User: The target is lipopolysaccharide heptosyltransferase 1 from Pasteurellaceae, an enzyme that helps build the lipopolysaccharide core; the sequence may cover only one domain. The binder is an antibody Fv. Numbering runs sequentially along each chain.
Target sequence: MIFFHSTTRDEKHWLEQEWKNLIEKMTALSVQIRLPWGNEKEKARAERLAQGKANVVVLPHLSLTDLAQQIAASQAVVSVDTGLAHLTAALDKPNITLYGATDPKLIGCYGKNQQYLFASNMAEISAEQVFSMLESRLNCCQ
Starting HC and LC: VH: EVQLVESGGGLVQPGGSLRLSCAASGFTFSSYNMVWVRQAPGKGLEWVAFINYKFGLTYYADTMKGRFTISRDNSKNTLYLQMNSLRAEDTAVYYCTRVDEDGIILEVWGQGTLVTVSS VL: DIQMTQSPSSLSASVGDRVTITCSASSSVYDVYWYQQKPGKSPKPWIYRTSNLESGVPSRFSGSGSGTDFTLTISSLQPEDFATYYCQHYNGPRWTFGQGTKVEIK

The predicted pose of the binder on its target:
Amino acid sequence: MIFFHSTTRDEKHWLEQEWKNLIEKMTALSVQIRLPWGNEKEKARAERLAQGKANVVVLPHLSLTDLAQQIAASQAVVSVDTGLAHLTAALDKPNITLYGATDPKLIGCYGKNQQYLFASNMAEISAEQVFSMLESRLNCCQ
Amino acid sequence: EVQLVESGGGLVQPGGSLRLSCAASGFTFSSYNMVWVRQAPGKGLEWVAFINYKFGLTYYADTMKGRFTISRDNSKNTLYLQMNSLRAEDTAVYYCTRVDEDGIILEVWGQGTLVTVSS
Amino acid sequence: DIQMTQSPSSLSASVGDRVTITCSASSSVYDVYWYQQKPGKSPKPWIYRTSNLESGVPSRFSGSGSGTDFTLTISSLQPEDFATYYCQHYNGPRWTFGQGTKVEIK
């Protein structure tokens, strides 16, 4: 799976503890998680999320073409509100996009494999909600 | 020293039931995800079922869904497969497997137990 | 579901031959895993994450590939290499195996 954990605005970030909680659940399912990054701050966040987790891989710095190949080979994506969620939708990969301050109907990714969670702020979105949606797709994905 | 030993296989009629057991030793059973894989005589490997160590989550191949139940008893270091409504195509050697701690490799395999479904 | 198709289903080769087994996925995957199974024995992990040899696997084995096309190669076939080889993809929590490739003595 790919986690797009970083975006340009702080209020659009999901809490690092919620990412860590989700990673714990995915680790228990033997799911490999790949973390892309575009700058040193994002790399540092990815490294904190991957710490002590052998199933979590901080990717090398990737071109957009290489990143599209990573998405195409993934089983699913969880993303914050970022342009990379739209790339995932264009590749028709299963994706859950998290919206904390923006109505997904105004900006959202559309497609039959695209889901979203919306709350008035990102702190209200829990790892359990995300996991429940992912588990539904793990049971029905081909 | 790490061992998985399957038992409970045998001859059963179509529509019958069997419960397979897998006794684990030499490792902390409660810390590992476990899998059943089967192999029909002269055929390839087929994944059957998965059970998670931490949350008790279970998943099945589509052809076994609703007929087979994977379970574990961590106090007895034992994995189970309850097989109901057995069909001739369920005839296979059933392997108990341990998933590696931080990965997806089926790293430890038992010797298998043969299930034969025949009238 | 991702289908894993191995080619050939079986092959006959002589000791010292170079052998290549292919594994094709129905859609793009990150990695494949290979297992070796000898007659009457349980499978063994052989190659992980496409190209990494498991402990004790001889260096004449190699794995490669990306996207949908993957290979297992034996550079110089030895008598102990006659077995069935399975490729496998993990789409958590589901394991999908290829149908196997049997390598036999000519």
Where does the antibody sit?

Model: Below, HC or LC marks a binder residue, and unmarked residues are the target's. The site combines a helix and loop from E24 to V31, the G52–N55 loop, the stretch from Q70 to Q75, and a late helix from F131 to N139. HC N33, F50, N52, Y53, K54 and F55 gather around A28 and L29. LC Y30 covers R34, Q70, A73 and S74, LC D31 pairs with R34, and LC CDR-L3 reaches Q75 and L138. Structures and binding effects alike are computed, not measured, and may be wrong. Each candidate is compared with the parent sequence, the best design so far.

User: Take HC N to L at position 52, HC Y to R at position 59 and LC R to W at position 94. In CDR-H2, HC N52 hydrogen-bonds to the backbone of A28 and packs on A28 and L29, while HC Y59 rests on N139. In CDR-L3, LC R94 hydrogen-bonds to the backbone of L138 and N139. Is this a gain-of-affinity combination?

Model: No, it is predicted to reduce affinity, and by a lot. The model can't settle the variant on the site, so there are no new contacts to read. Leucine can't replace asparagine's hydrogen bond, which may contribute, but three swaps share the blame. The parent sequence stays.

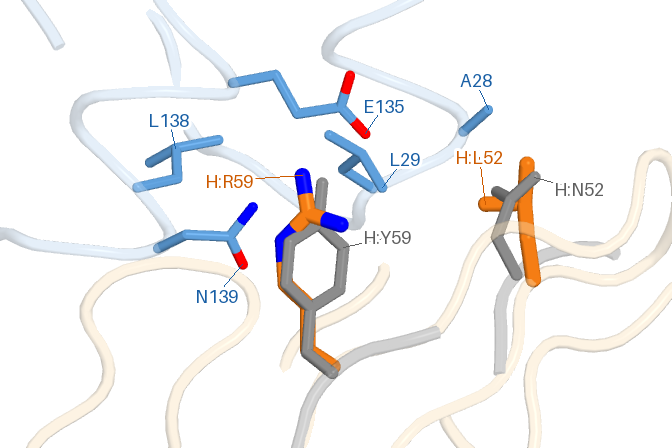
HC Y59R and N52L, old side chains gray and new ones orange, laid onto the earlier pose beside A28, L29, E135, L138 and N139 in blue. Throughout, dashed lines are the polar contacts of just the one model drawn; a bond that most other predictions lack is treated as absent in the text.

User: Next, LC R to Q at position 49, in CDR-L2. The arginine only grazes Q32 and A54. Is binding to the target worse or better?

Model: Better, by prediction. Yet Q49 makes no steady contact, and LC Y90 loses its packing on S30, so the contacts don't explain the gain. The parent sequence now carries LC Q49.

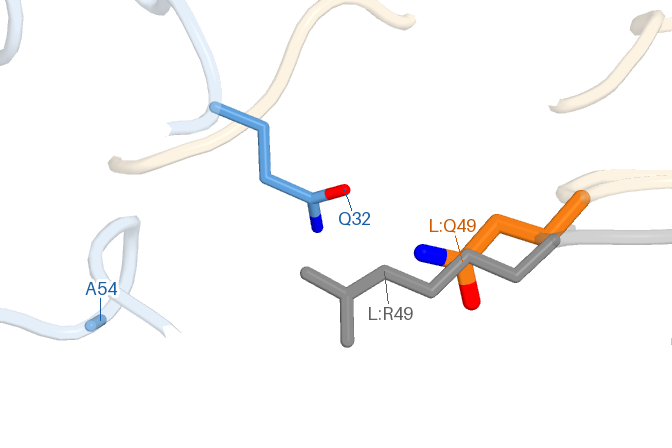
LC R49Q beside Q32 and A54.

User: The next candidate pairs HC F to I at position 50 with HC I to A at position 104. HC F50, in CDR-H2, packs on L29; HC I104, in CDR-H3, packs on S30. Is it better, worse, or the same as the parent sequence?

Model: Much worse, the model predicts, with no dependable placement on the target. Both swaps shrink a greasy side chain at the interface, which plausibly costs packing, but the pair doesn't show which matters more. The parent sequence is unchanged.

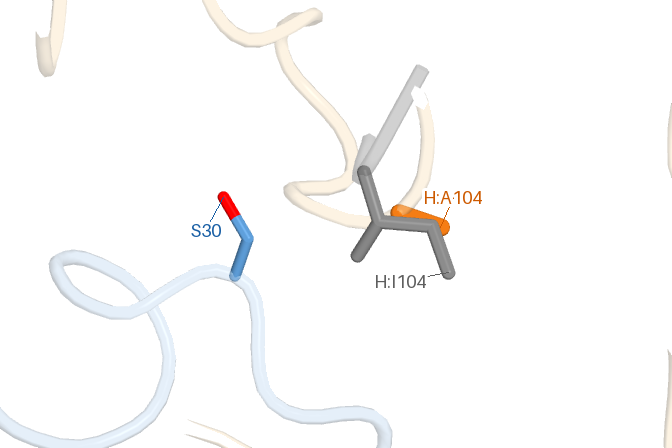
HC I104A laid onto the earlier pose, beside S30.

User: What happens to binding when the binder carries HC T to K at position 58, HC I to T at position 105 and LC N to D at position 91? The two HC residues, in CDR-H2 and CDR-H3, have no steady target contact. LC N91, in CDR-L3, hydrogen-bonds to Q75.

Model: Binding probably deteriorates, and the predicted drop is large. No trustworthy pose comes back. Aspartate puts a negative charge where a neutral amide met Q75, a possible cause, though the HC swaps can't be cleared. This candidate is dropped.

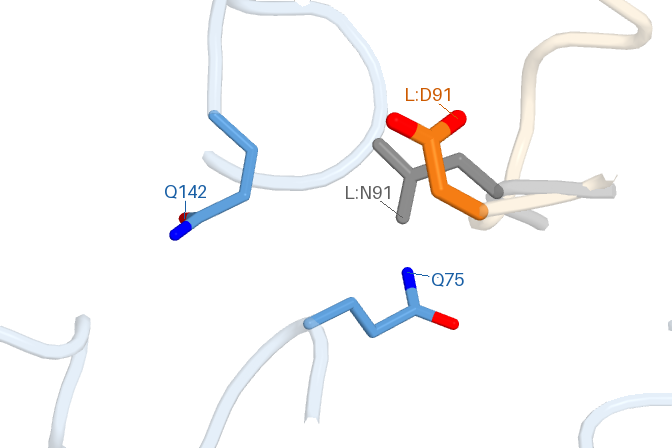
LC N91D laid onto the earlier pose, beside Q75 and Q142.

User: Now a single swap in CDR-H3, HC D to F at position 102. The aspartate packs on A54. Would this variant bind better or worse than the parent sequence?

Model: Far worse than the parent, by prediction, and the modelled complex is too uncertain to read. The old contact with A54 doesn't explain so large a fall. HC D102 stays.

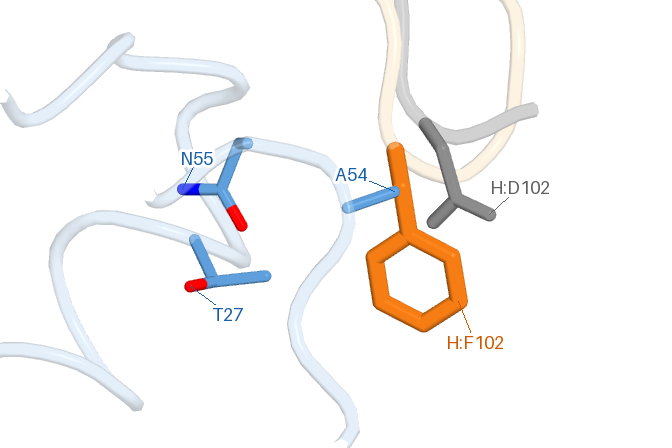
HC D102F beside T27, A54 and N55.

User: Does HC N to R at position 33 together with LC P to Y at position 93 strengthen binding? HC N33, in CDR-H1, hydrogen-bonds to the backbone of A28; LC P93, in CDR-L3, packs on L138.

Model: No, binding is predicted to get much weaker, and the pose is lost. Both new side chains are considerably bulkier, so crowding is a reasonable guess, but the two effects can't be separated. Neither swap is kept.

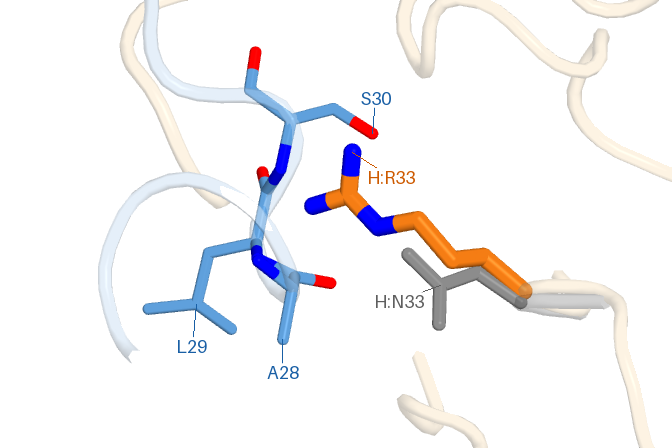
HC N33R laid onto the earlier pose, beside A28, L29 and S30.

User: Is HC Y to L at position 59 a gain-of-affinity substitution? In the current parent sequence this CDR-H2 tyrosine hydrogen-bonds to E135 and packs on E135 and N139.

Model: No, it sharply reduces predicted affinity, and the variant finds no reliable position. With only one change, the loss belongs to this swap. Leucine lacks both the aromatic ring and the hydroxyl, which probably matters here. The tyrosine remains.

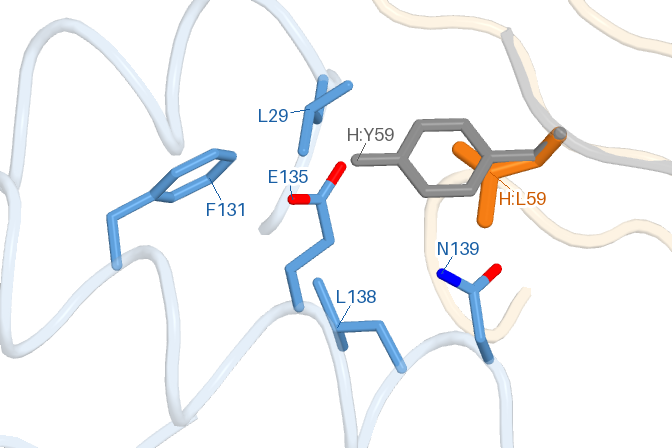
HC Y59L laid onto the earlier pose, beside L29, F131, E135, L138 and N139.

User: Consider LC N to D at position 91 with LC R to P at position 94, both in CDR-L3. The asparagine hydrogen-bonds to Q75, and the arginine lightly touches L138 and N139. Is binding worse or better?

Model: Worse, by a wide predicted margin, again without a believable pose. The pair adds a negative charge and removes a positive one, which may suit this edge poorly. Neither change is isolated, and the parent sequence holds.

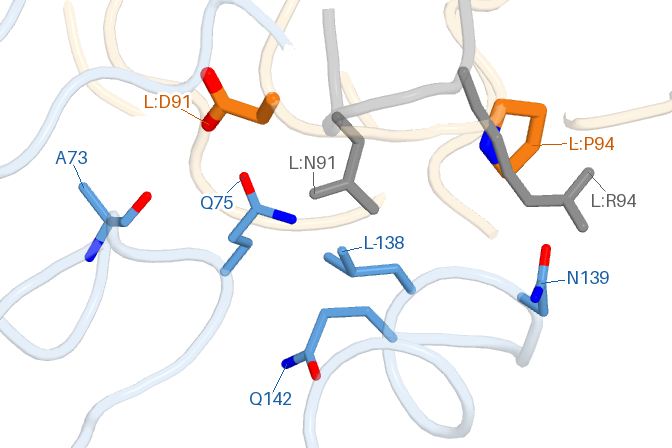
LC N91D and R94P laid onto the earlier pose, beside A73, Q75, L138, N139 and Q142.

User: The next candidate has HC V to K at position 99 and LC R to P at position 94. HC V99, in CDR-H3, makes slight contact with S30; LC R94 still skims L138 and N139. Is it better, worse, or the same?

Model: Much worse, in the model's estimate, and the interface can't be read. Lysine brings charge and length where a small, apolar valine sat, a possible reason. LC R94P has now appeared in two poor pairs, but never alone. Nothing is carried forward.

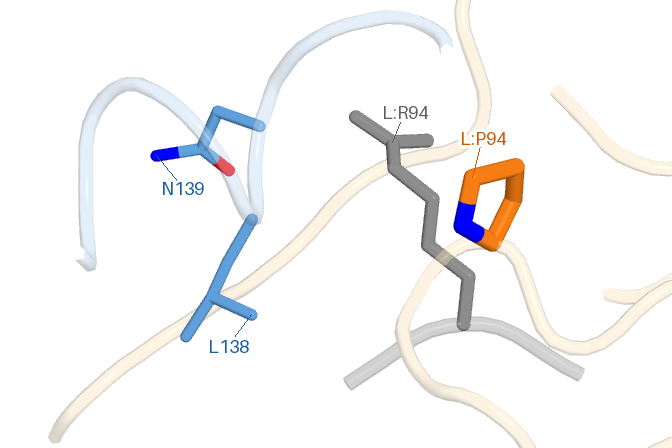
LC R94P laid onto the earlier pose, beside L138 and N139.

User: What happens with HC N to Y at position 52, LC S to L at position 28 and LC Y to N at position 30? HC N52 hydrogen-bonds to the backbone of A28 and packs on A28. In CDR-L1, LC S28 packs on A73, while LC Y30 packs on R34, Q70, A73 and S74 and hydrogen-bonds to the backbone of Q70.

Model: Binding probably deteriorates, with a large predicted loss and no stable arrangement. Replacing LC Y30 removes an aromatic ring that touched four target residues, likely a real cost, but the other swaps may contribute. The parent sequence is kept.

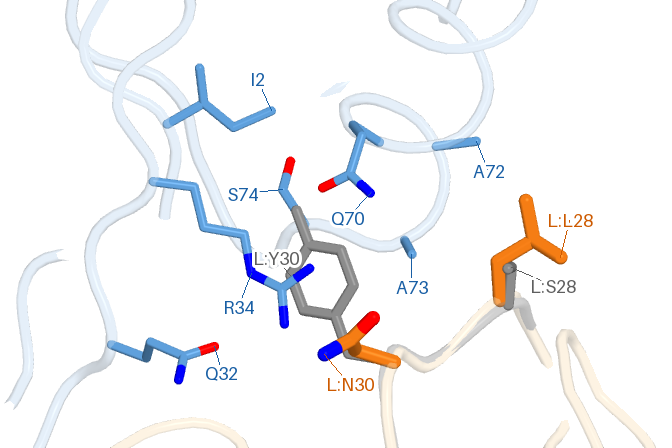
LC Y30N and S28L laid onto the earlier pose, beside I2, Q32, R34, Q70, A72, A73 and S74.

User: Now HC F to W at position 55, HC D to F at position 102 and LC Y to F at position 30. HC F55, in CDR-H2, packs on K25 and A28; HC D102 packs on A54; LC Y30 has the contacts just described. Would this bind better or worse than the parent sequence?

Model: Better, by prediction. HC W55 adds L29 and F131 to its contacts, HC F102 still packs on A54, and LC F30 adds I2 while losing the hydrogen bond to Q70. HC K54 also loses its salt bridge with E24. Broader aromatic packing may outweigh these losses. HC D102F did badly alone, so its effect seems to depend on context, and no single swap earns the credit. All three join the parent sequence.

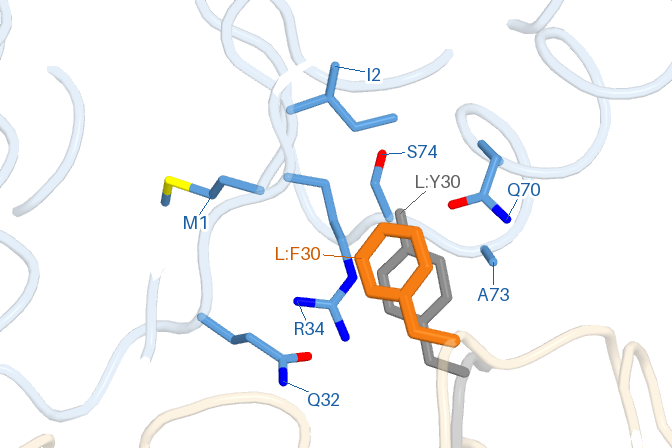
LC Y30F beside M1, I2, Q32, R34, Q70, A73 and S74.

User: Does HC N to F at position 33 strengthen binding? The asparagine hydrogen-bonds to S30 and to the backbone of A28.

Model: No, predicted binding gets much weaker, and the docked arrangement falls apart. Phenylalanine is larger and its side chain can't form those hydrogen bonds, the likeliest explanation for this lone swap. HC N33 stays.

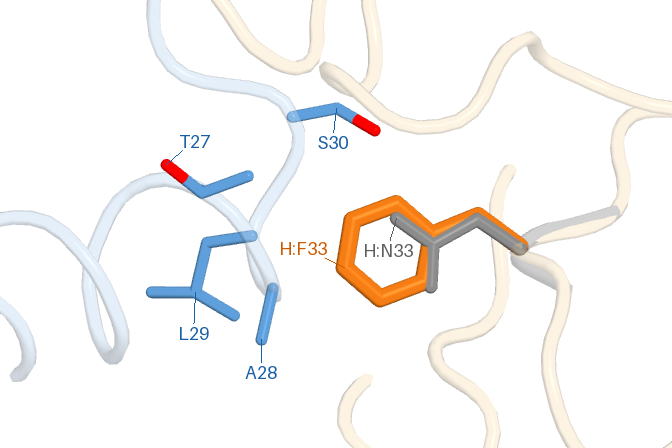
HC N33F laid onto the earlier pose, beside T27, A28, L29 and S30.

User: Is HC Y to F at position 59 with LC N to W at position 91 a gain-of-affinity combination? HC Y59 now packs on L138 and N139, and LC N91 packs on Q75.

Model: Yes, affinity is predicted to improve. HC F59 keeps both contacts. LC W91 packs on S74 and Q75, and its side chain hydrogen-bonds to the backbone of A73. Tryptophan's larger surface probably helps, though the swaps were not separated. Both enter the parent sequence.

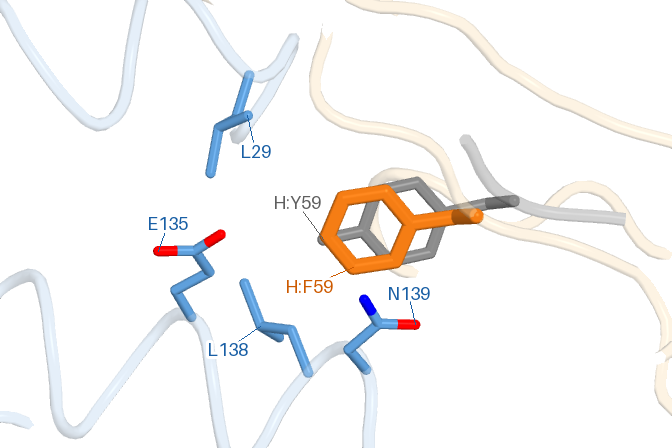
HC Y59F beside L29, E135, L138 and N139.

User: Next come HC L to M at position 106, in CDR-H3, and LC Y to F at position 90, in CDR-L3. The leucine has no steady target contact; the tyrosine packs on S30 and hydrogen-bonds to its backbone. Is binding worse or better?

Model: Better, the model suggests. HC M106 still makes no steady contact. LC F90 moves to Q32, packing there and hydrogen-bonding through its own backbone. Elsewhere, HC F102 gains K53, HC I104 gains A54, and the backbone of HC G103 bonds to S30. Those gains may explain the result, but neither swap can claim it alone. Both are retained.

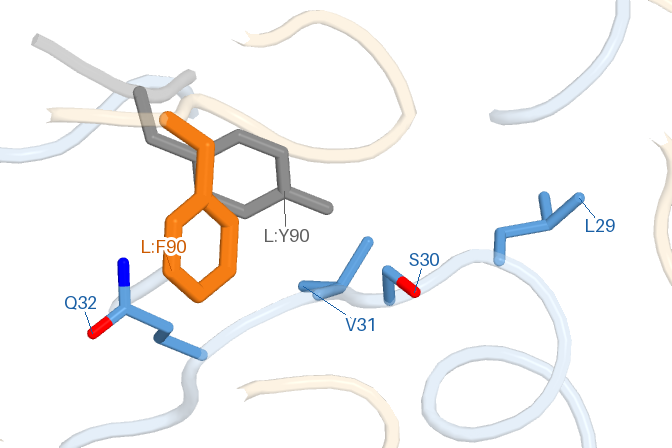
LC Y90F beside L29, S30, V31 and Q32.

User: Take HC Y to I at position 53, in CDR-H2, where the tyrosine packs on A28. Is this better, worse, or the same as the parent sequence?

Model: Much worse, by prediction. Isoleucine has no steady contact, HC K54 loses A28, and HC F102 and I104 lose K53 and A54. HC L57 does gain L29. Losing the aromatic ring is the probable cause, since this is the only swap. The tyrosine stays.

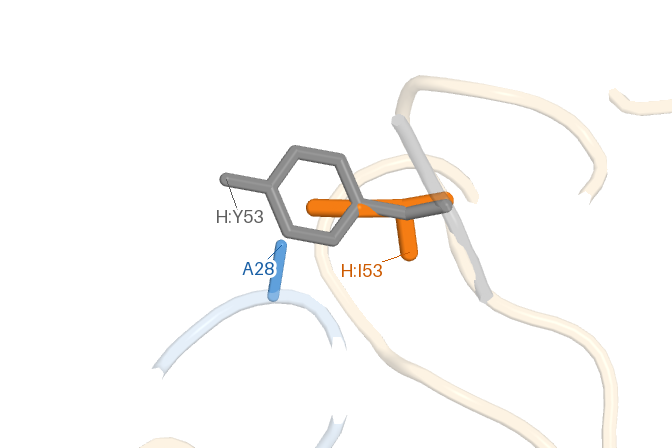
HC Y53I beside A28.

User: What happens with HC K to Y at position 54, HC G to S at position 103 and LC R to S at position 94? HC K54 packs on A28, the backbone of HC G103 hydrogen-bonds to S30, and LC R94 just brushes Q142.

Model: Binding probably deteriorates, heavily, and no clear pose survives. Two positive charges disappear, but neither is in a salt bridge at this point, so the contacts leave the cause open. All three swaps are discarded.

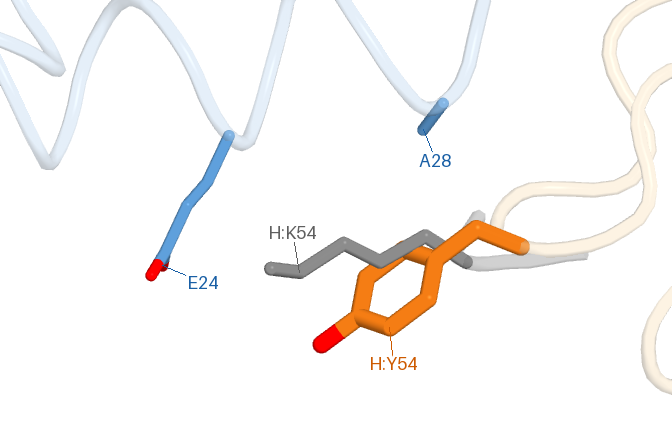
HC K54Y beside E24 and A28.

User: Would HC I to G at position 104 with LC Y to F at position 33 bind better or worse? HC I104 packs on A54 and N55; LC Y33, in CDR-L1, packs on Q32 and hydrogen-bonds to it.

Model: Worse than the parent sequence, by prediction, though the pose remains readable. Neither new residue keeps a steady contact, and HC G103 loses its bond to S30. Glycine has no side chain to pack and phenylalanine lacks the hydroxyl, so both may contribute. The parent sequence stands.

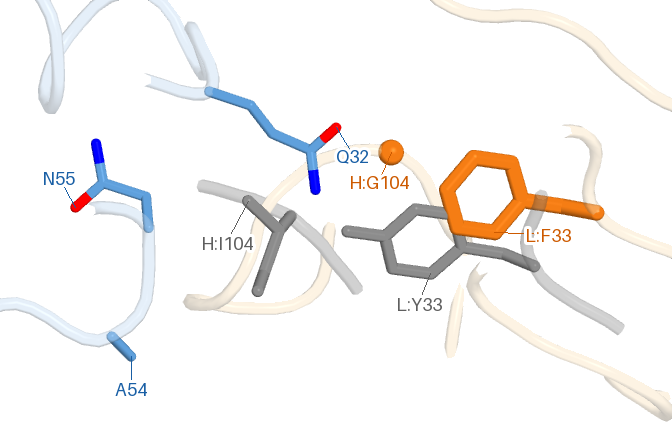
HC I104G and LC Y33F beside Q32, A54 and N55.

User: Which design ends up best?

Model: The parent sequence after the HC L106M and LC Y90F pair, predicted to bind far better than the start. It carries HC F55W, Y59F, D102F and L106M, and LC Y30F, R49Q, Y90F and N91W.
Final HC and LC: VH: EVQLVESGGGLVQPGGSLRLSCAASGFTFSSYNMVWVRQAPGKGLEWVAFINYKWGLTFYADTMKGRFTISRDNSKNTLYLQMNSLRAEDTAVYYCTRVDEFGIIMEVWGQGTLVTVSS VL: DIQMTQSPSSLSASVGDRVTITCSASSSVFDVYWYQQKPGKSPKPWIYQTSNLESGVPSRFSGSGSGTDFTLTISSLQPEDFATYYCQHFWGPRWTFGQGTKVEIK

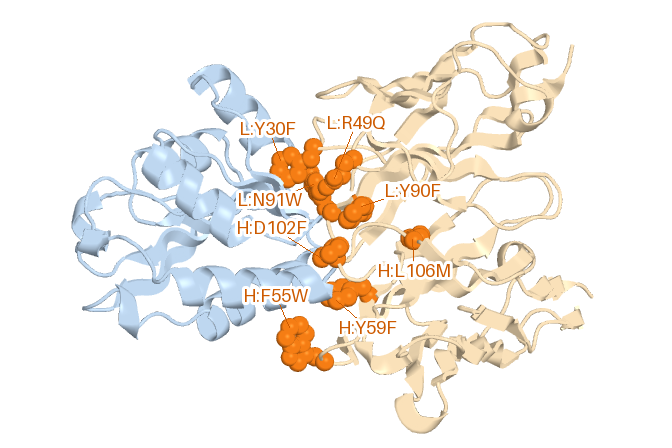
The whole final complex, target pale blue and binder pale orange, with side chains that differ from the start as orange spheres.

User: So what does this target want from a binder?

Model: The predictions favor a compact, hydrogen-bonding asparagine at HC 33, facing A28 and S30; both larger replacements fared badly, one of them alone. They favor aromatic rings at HC 53, over A28, and at HC 59, by L138 and N139, where leucine failed but phenylalanine was accepted in a winning pair.

Aromatic side chains also look suitable at HC 55, against K25, A28 and F131, at LC 30, across I2, R34 and the Q70–S74 stretch, and at LC 91, by A73 to Q75. Those gains came in combinations, so each share is uncertain. HC F102 looks useful only in the right company. HC N52, F50 and I104 and LC Y33 seem worth keeping, on evidence from grouped swaps.

The predictions advise against aliphatic replacements at HC 53 and 59 and bulk at HC 33. More tentatively, they disfavor aspartate at LC 91, trimming HC 50 or 104, and replacing LC R94, which was never tested alone. LC R49Q helped by itself, and in the final model its side chain hydrogen-bonds to the backbone of A54, so arginine isn't needed there.